Side-chain recognition in an antibody Fv designed against a Tail Collar domain protein

The target was a Tail Collar domain protein, or possibly one domain of it, with the sequence: MDPLLGDIELFAFDFAPRHWMPCEGQTLSTATYQTLFSLIGITFGGNGITTFCLPDLRNALPMQGMGMHYCIAVEGIYPSRY

Its site comprised a short helix, neighbouring loops and part of a strand. The starting antibody Fv was: VH: QLQLQESGPGLVKPSETLTLTCTVSGGSISTDGVAWVWIRQPPGKGLEWIGHIFYLGYPLYNPSLKSRVTVSVDTSKNQFSLKLNSVAATDTALYYCARMEVTDDAGWIDIWGQGTLVTVSS VL: QSALTQPASVSGSPGQSITISCTGTSSEVMKGNYISWYQQHPGKAPELMIYKVSERASGVSDRFSGSKSGNTASLTISGLQAEDEADYYCSSIETGTGVVFGGGTKLTVL

Structure prediction before any mutation:
């Protein structure tokens, strides 16, 4: 079952599942993740040409240090606006 | 071979809006790994990046122009456009559309249009 | 003021080698593979010569080479020819600004 691209979920396990990345402020290539870039742009950083950033949600966790993470879907179903 | 052609008025009155269109031929505007770019060159002067857009529609603009500029894409017409509001004599320039290749850690302009002269005059 | 500084002009005689410098105002604009070089003959659009610091564009003579050291990128033209007389622009990417160009260098072949 494919996620919505750009969806953010809190997972109770200590890894990001396939199609997801942890929300740790990572810098991503616009060339590699063009569809995600079209949705979130440089909202969380990057130069908007070669790079953009994921959100950093480590300080928003309800249970710090317990192996849970917010993850973002970096591949998935494009959310349409109708 | 992919080609770019600027079109639009050659003369614009001060305080009006300049609109230019770039037609992409010999290839698709809906191409991953490229950005569609507007660059200008005042007579006898250097090159200035105006802004660019990826075909899925995320634009970026030169901060010195961002309050006045809009770049857009129309994939159904294989075109992208520049709109520059409230023009003044200092906006007189050759305007180029271009294609920028983008990789993980590089960007370069591999295809330039011929350029179109826009004069802002009363 | 550009984040990239080029000399306003350089000159050389046929057969000589010349180098055009492009110096960044900070180390950030010179990081990675962002440097590219464009040649512009009078009345013509610019053309890509060098990308990713040192890669020649298709159809560009091996007389043209690019390099980078510290905050300075260099375009070197060996075996200078009359048709090399043109304006040359370096370009890079700067976070917060976008695509930046140097001020341009006029090459005169004597």
């Amino acid at each position: 079952m494919d996620p919505l691209l750009g969806d953010i979920e809190l997972f109770a396990f200590d890894f990001a599942p396939r199609h997801w990345m942890p929300c740790e402020g990572q810098t991503l290539s616009t060339a590699t993740y063009q569809t995600l870039f079209s949705l979130i742009g440089i909202t969380f950083g990057g130069n908007g040409i070669t790079t953009f950033c994921l959100p950093d949600l480590r300080n928003a966790l309800p249970m710090q240090g317990m192996g849970m993470h917010y993850c973002i879907a970096v591949e998935g179903i494009y959310p349409s606006r109708y | 071979q992919l080609q770019l052609q600027e079109s639009g008025p050659g003369l614009v009155k001060p305080s009006e809006t300049l609109t230019l269109t770039c037609t992409v031929s010999g290839g698709s505007i809906s191409t991953d790994g490229v950005a569609w770019v507007w660059i200008r060159q005042p007579p006898g002067k250097g090159l200035e990046w105006i802004g660019h857009i990826f075909y899925l529609g995320y634009p970026l603009y030169n901060p010195s122009l961002k309050s006045r500029v809009t770049v857009s894409v129309d994939t159904s017409k294989n075109q992208f456009s520049l709109k520059l509001n409230s023009v003044a004599a200092t906006d007189t320039a050759l305007y180029y559309c271009a294609r920028m290749e983008v990789t993980d850690d590089a960007g370069w302009i591999d295809i330039w249009g011929q350029g179109t002269l826009v004069t802002v005059s009363s | 003021q550009s984040a990239l500084t080029q000399p306003a002009s350089v000159s050389g005689s046929p057969g000589q080698s010349i180098t055009i410098s492009c110096t960044g105002t900070s180390s950030e604009v010179m990081k990675g593979n962002y440097i590219s070089w464009y040649q512009q003959h009078p009345g013509k659009a610019p053309e890509l010569m060098i990308y990713k610091v040192s890669e020649r564009a298709s159809g560009v003579s091996d007389r043209f080479s690019g390099s980078k050291s510290g905050n300075t990128a260099s375009l070197t033209i060996s075996g200078l020819q009359a048709e090399d007389e043109a304006d040359y622009y370096c370009s890079s990417i700067e976070t917060g600004t976008g695509v930046v160009f140097g001020g341009g260098t006029k090459l005169t072949v004597l």

Antibody residues are marked HC (heavy chain) or LC (light chain) and numbered sequentially along each chain; unmarked residues belong to the target. All structures and binding effects described here were predicted, and none was measured.

In the starting model, HC Phe54, HC Leu56 and HC Tyr58 covered the helix around Phe37 and Ser38. Nonpolar side chains from both chains surrounded the loop residue Ile49, and HC Asp104 hydrogen-bonded to Ser29 and Thr32. Each candidate was made from, and compared with, the best design so far, called the parent sequence.

1. The predicted annotation for HC Gly33Glu, in CDR-H1, was affinity-neutral. Glutamate added packing against Ala31 and kept the hydrogen bond to Gln34, which came from the antibody backbone and needed no side chain. The extra contact brought no evident benefit, and glycine stayed.

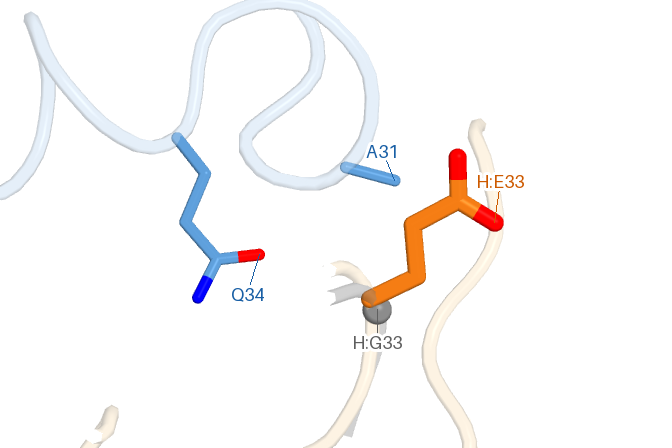
HC Gly33Glu is shown with target Ala31 and Gln34, the old residue in gray, the new side chain in orange and target residues in blue. Here and below, any dashes link polar atoms that lie close in one sampled model; the text follows the consensus of the predictions, so the two can differ.

2. The sequence containing HC Thr103Trp, in CDR-H3, was predicted to bind more loosely than its parent. Threonine had only grazed Ala31 and Thr50, and the variant could not be placed reliably. The bulky indole may have lacked room.

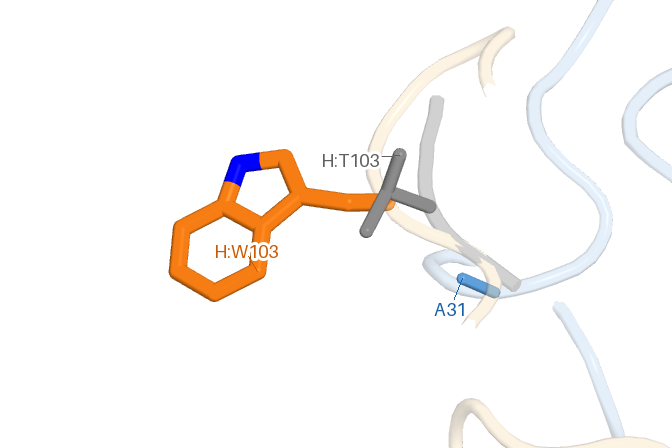
HC Thr103Trp is shown beside target Ala31.

3. Against the target, the HC Thr103Asn variant was computed to perform on par with the parent sequence. Asparagine, also small and polar, brushed the same residues as threonine. LC Tyr34 gained a hydrogen bond to Asn47 without apparent advantage, and the substitution was not kept.

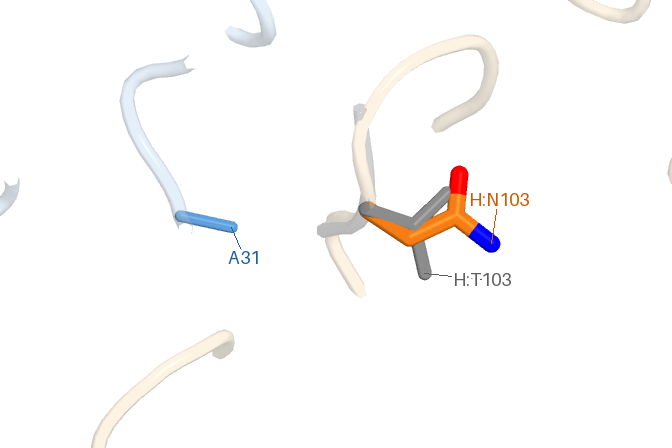
HC Thr103Asn is shown beside target Ala31.

4. HC Val34Asn, in CDR-H1, was annotated as affinity-neutral in the prediction. Valine's marginal contact with Gln34 gave way to no persistent contact, suggesting that it had contributed little. The parent sequence stood.

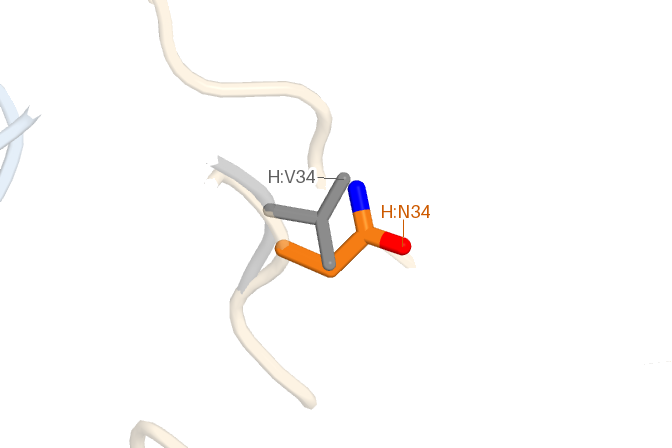
HC Val34Asn is shown with no target residue close enough to draw.

5. The sequence containing HC Asp105Ser, in CDR-H3, was predicted to bind with about unchanged tightness. Both residues only skimmed Thr50, so the negative charge seemed dispensable. Aspartate nevertheless remained.

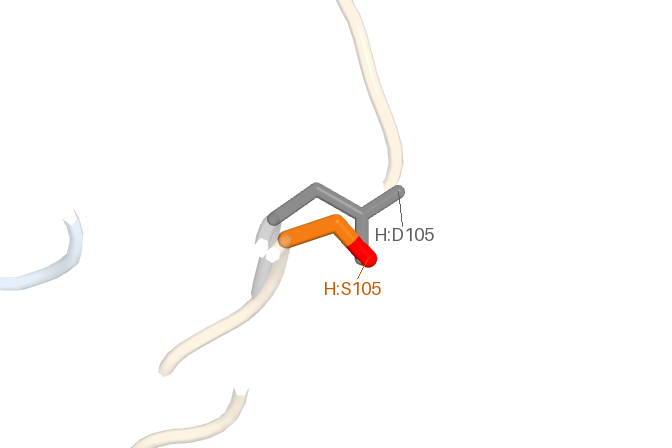
HC Asp105Ser is shown with no target residue in drawing range.

6. The HC Val102Trp candidate was computed to perform worse than the parent sequence. In CDR-H3, valine had packed against Ile49 and Thr50, whereas tryptophan yielded no dependable pose. A compact branched side chain probably fitted this loop better than a broad ring.

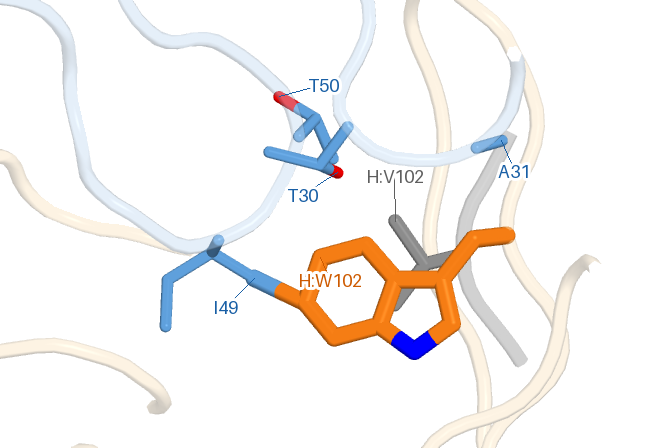
HC Val102Trp is shown with target Thr30, Ala31, Ile49 and Thr50.

7. The predicted annotation for HC Asp32Gly, in CDR-H1, was affinity-enhancing, and the candidate became the parent sequence. Aspartate had rested against Gln34, which glycine scarcely reached, so contacts did not explain the gain. Removing a charge from the interface or freeing the backbone may have helped.

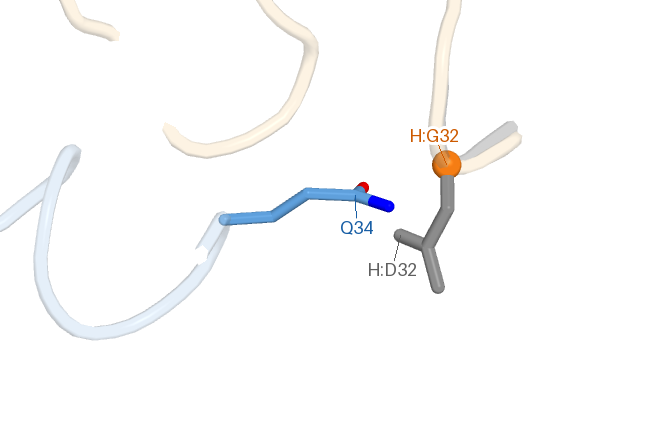
HC Asp32Gly is shown beside target Gln34.

8. The sequence containing HC Tyr58Asp, HC Asp104Lys and LC Val99Tyr was predicted to bind far more loosely, and its pose was uncertain. In the parent, HC Tyr58 had packed against Phe37 and Gly41, HC Asp104 had hydrogen-bonded to Ser29 and Thr32, and LC Val99 had grazed Ile49. Aspartate offers little nonpolar surface and lysine's side chain cannot accept hydrogen bonds, but neither change could be blamed alone.

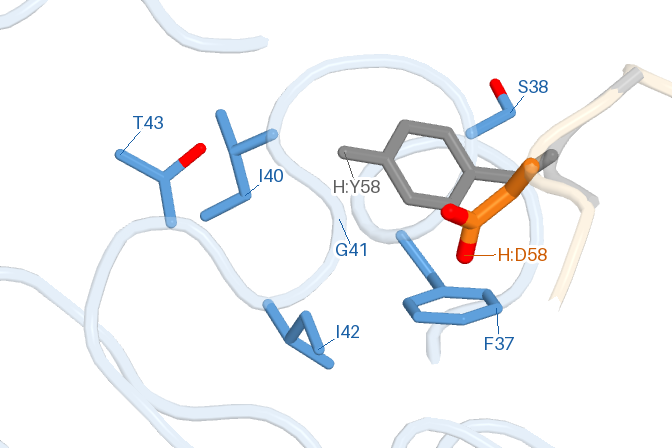
HC Tyr58Asp, laid onto the earlier design's pose, is shown with target Phe37, Ser38 and Ile40 through Thr43.

9. The variant combining HC Phe54Val, HC Tyr58Lys and LC Thr95Val was computed to perform worse than the parent sequence. Both CDR-H2 rings had lain against Phe37, and the CDR-L3 threonine against Asn47. No trustworthy pose emerged, leaving the loss of nonpolar cover over Phe37 as one plausible cause.

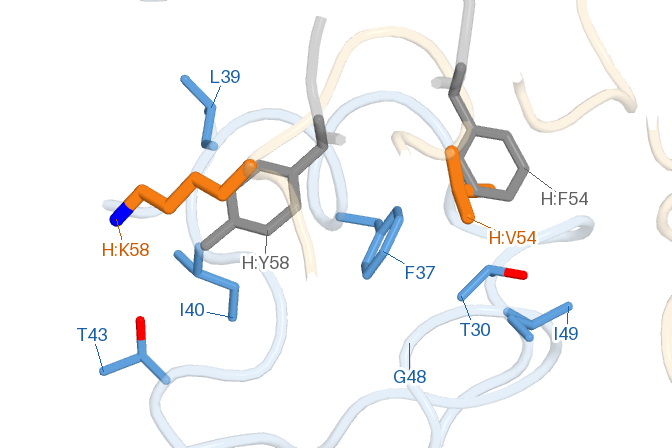
HC Tyr58Lys and HC Phe54Val are shown with target residues including Phe37, Gly48 and Ile49.

10. HC Tyr58Leu was annotated as affinity-neutral in the prediction and was not adopted. Leucine preserved the packing against Phe37 and Gly41 and also reached Ser38. This position apparently needed nonpolar surface more than an aromatic ring or hydroxyl.

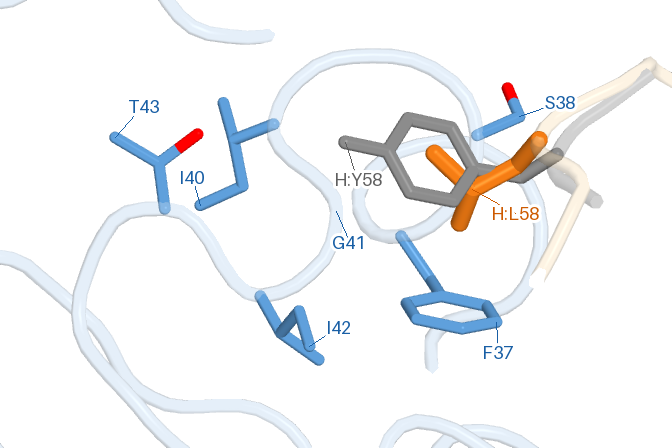
HC Tyr58Leu is shown with target Phe37, Ser38 and Ile40 through Thr43.

11. The sequence containing HC Gly32Leu, LC Ile93Leu and LC Gly98Trp was predicted to bind far more loosely. LC Ile93 had packed against Asn47 and Ile49, while the HC and LC glycines had brushed Gln34 and Ile49, respectively. The variant could not be positioned with confidence. Enlarging both glycines may have crowded the interface or strained the loops.

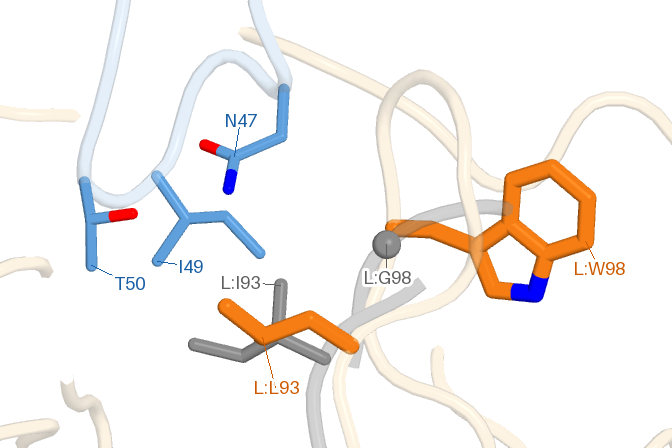
LC Ile93Leu and LC Gly98Trp are shown with target Asn47, Ile49 and Thr50.

12. Against the target, HC Asp105Phe was computed to perform worse than the parent sequence. Where aspartate had hardly met Thr50, phenylalanine packed against Leu28, Ser29 and Thr51. However, HC Asp104 lost its hydrogen bonds to Ser29 and Thr32, and HC Val102 lost its packing with Ile49. The ring seemingly cost its neighbours more than it contributed.

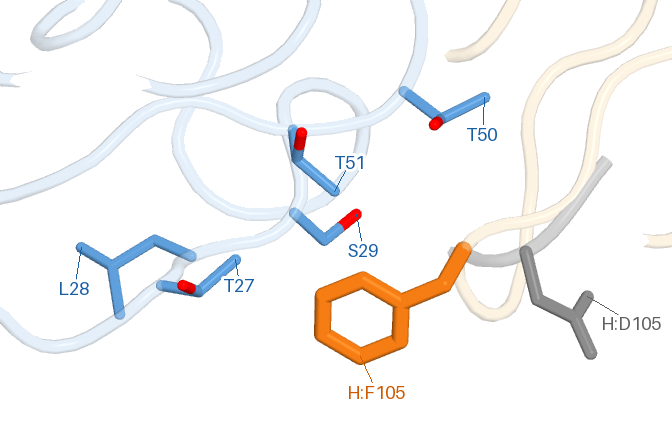
HC Asp105Phe is shown with target Thr27, Leu28, Ser29, Thr50 and Thr51.

13. The predicted annotation for HC Tyr58Phe, HC Pro59Thr and HC Gly107Pro together was strongly affinity-enhancing, and all three entered the parent sequence. HC Phe58 kept Phe37 and Gly41 and added packing with Ile42 and Gly48. HC Pro107 settled against Ile49, whereas glycine had only skimmed Thr50; HC position 59 had no stable contact before or after. Meanwhile, HC Met100 lost its packing with Ile49, and LC Tyr34 its hydrogen bond to Thr50. Better nonpolar fit and a stiffer CDR-H3 may have outweighed those losses, although no substitution's share was isolated.

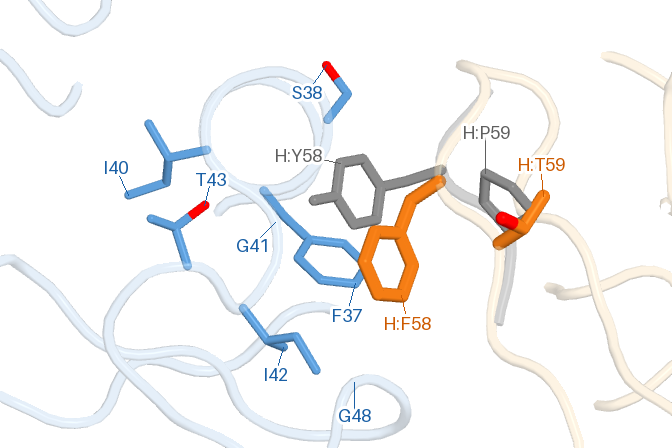
HC Tyr58Phe and HC Pro59Thr are shown with target residues including Phe37, Gly41, Ile42 and Gly48.

14. The sequence containing HC Gly32Leu, HC Leu56Val and LC Val99Ile was predicted to bind far more loosely. HC Leu32 and LC Ile99 turned glancing contacts into packing against Gln34 and Ile49, respectively, while the shorter HC Val56 kept Ser38 but lost Thr35. These modest changes did not explain so large a decline.

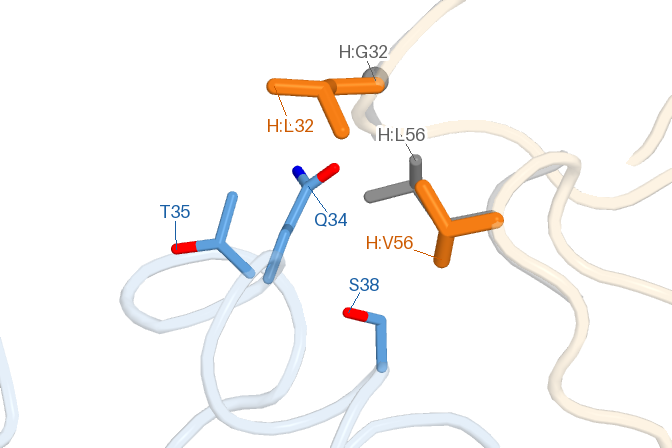
HC Leu56Val and HC Gly32Leu are shown with target Gln34, Thr35 and Ser38.

15. The LC Ile35Leu variant, altered in CDR-L1, was computed to perform better than the parent sequence and replaced it. Neither isomer contacted the target steadily, but HC Pro107 gained packing against Thr50. The effect was presumably indirect, perhaps through repacking beneath the binding loops.

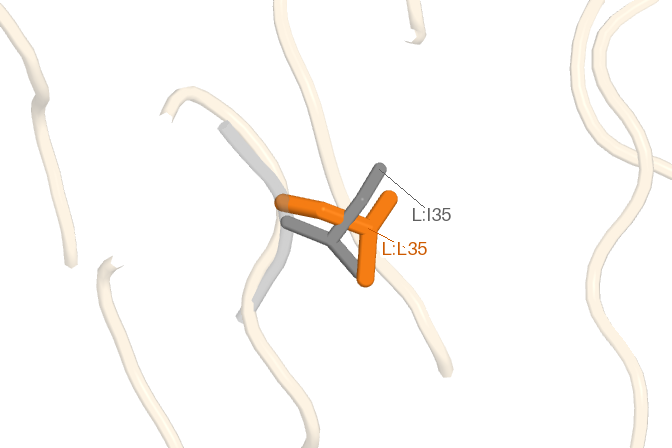
LC Ile35Leu is shown with no target residue near enough to draw.

16. The predicted annotation for HC Phe58Ile, HC Ala106Tyr and LC Thr95Tyr together was affinity-reducing. HC Ile58 kept Phe37 and gained Ser38 but gave up Gly41, Ile42 and Gly48, while HC position 106 still only grazed Thr50. LC Tyr95 retained Asn47 and added packing and a hydrogen bond to the Gly46 backbone, and LC Ile93 regained Asn47. HC Asp105 acquired a hydrogen bond to Ser29, but HC Asp104 lost those to Ser29 and Thr32. The losses plausibly outweighed the gains.

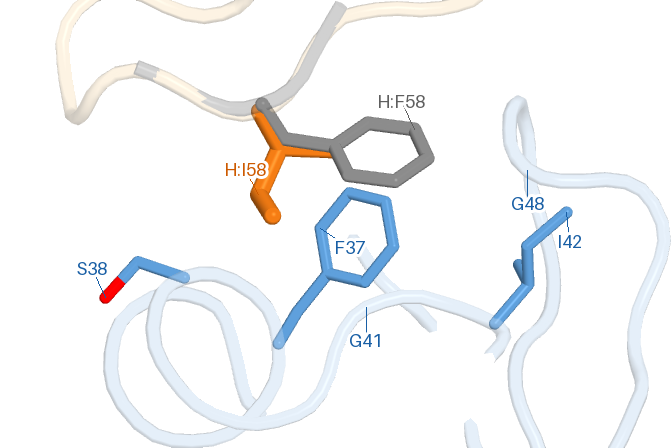
HC Phe58Ile is shown with target Phe37, Ser38, Gly41, Ile42 and Gly48.

17. The sequence containing LC Ile93Arg, in CDR-L3, was predicted to bind far more loosely. Isoleucine had lain against Ile49, and arginine gave no reliable pose. A long, charged side chain was probably costly to bury in that nonpolar cluster.

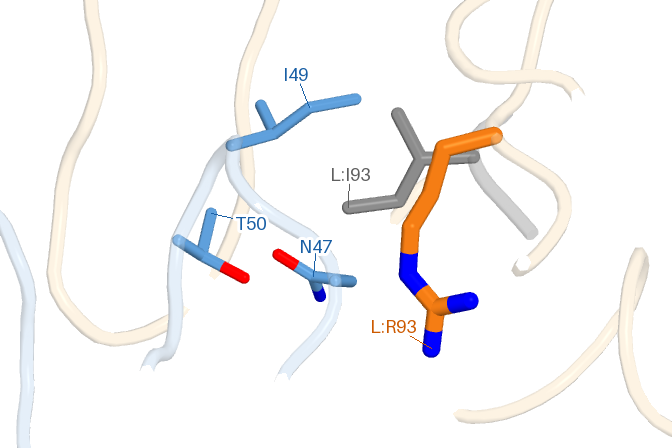
LC Ile93Arg is shown with target Asn47, Ile49 and Thr50.

18. The LC Thr95Ile candidate was computed to perform worse than the parent sequence. Threonine had packed against Asn47, whereas isoleucine made no lasting contact. The smaller, hydroxyl-bearing residue may have better suited this polar part of the loop.

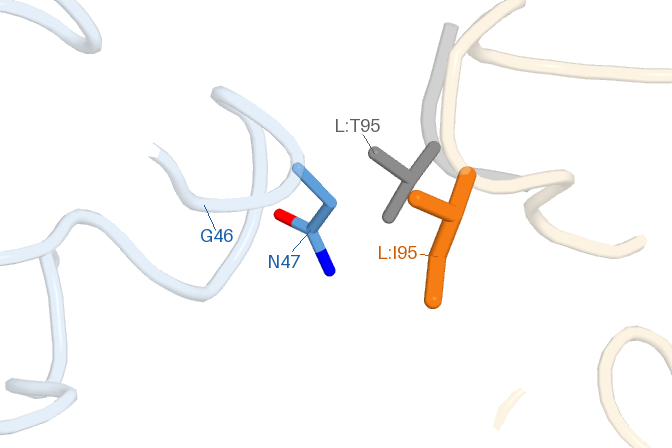
LC Thr95Ile is shown with target Gly46 and Asn47.

Candidate 15 was the best overall, carrying HC Asp32Gly, HC Tyr58Phe, HC Pro59Thr, HC Gly107Pro and LC Ile35Leu. It was predicted to perform far better than the starting Fv, and its interface was modelled with moderate confidence. Its sequence was: VH: QLQLQESGPGLVKPSETLTLTCTVSGGSISTGGVAWVWIRQPPGKGLEWIGHIFYLGFTLYNPSLKSRVTVSVDTSKNQFSLKLNSVAATDTALYYCARMEVTDDAPWIDIWGQGTLVTVSS VL: QSALTQPASVSGSPGQSITISCTGTSSEVMKGNYLSWYQQHPGKAPELMIYKVSERASGVSDRFSGSKSGNTASLTISGLQAEDEADYYCSSIETGTGVVFGGGTKLTVL

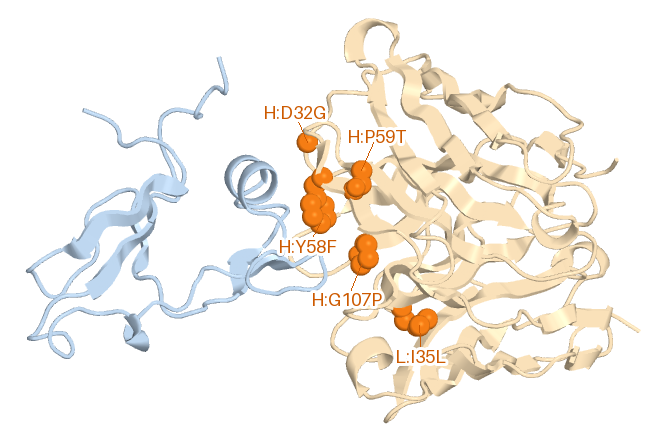
The final complex is shown with the target in pale blue, the antibody in pale orange and side chains differing from the start as orange spheres.

The predictions favored nonpolar cover over Phe37 and Ile49. HC Phe54, HC Leu56 and HC Phe58 covered the helix, while HC His52, HC Leu60, HC Val102, HC Pro107 and LC Ile93 enclosed Ile49. At the polar margins, they favored HC Asp104 hydrogen-bonded to Ser29 and Thr32, LC Thr95 against Asn47, and glycine at HC position 32, beside the backbone hydrogen bond to Gln34. They disfavored charge in the nonpolar patches, most clearly at LC position 93, large aromatic residues at HC positions 102, 103 and 105, and new contacts gained at the expense of the HC Asp104 hydrogen bonds.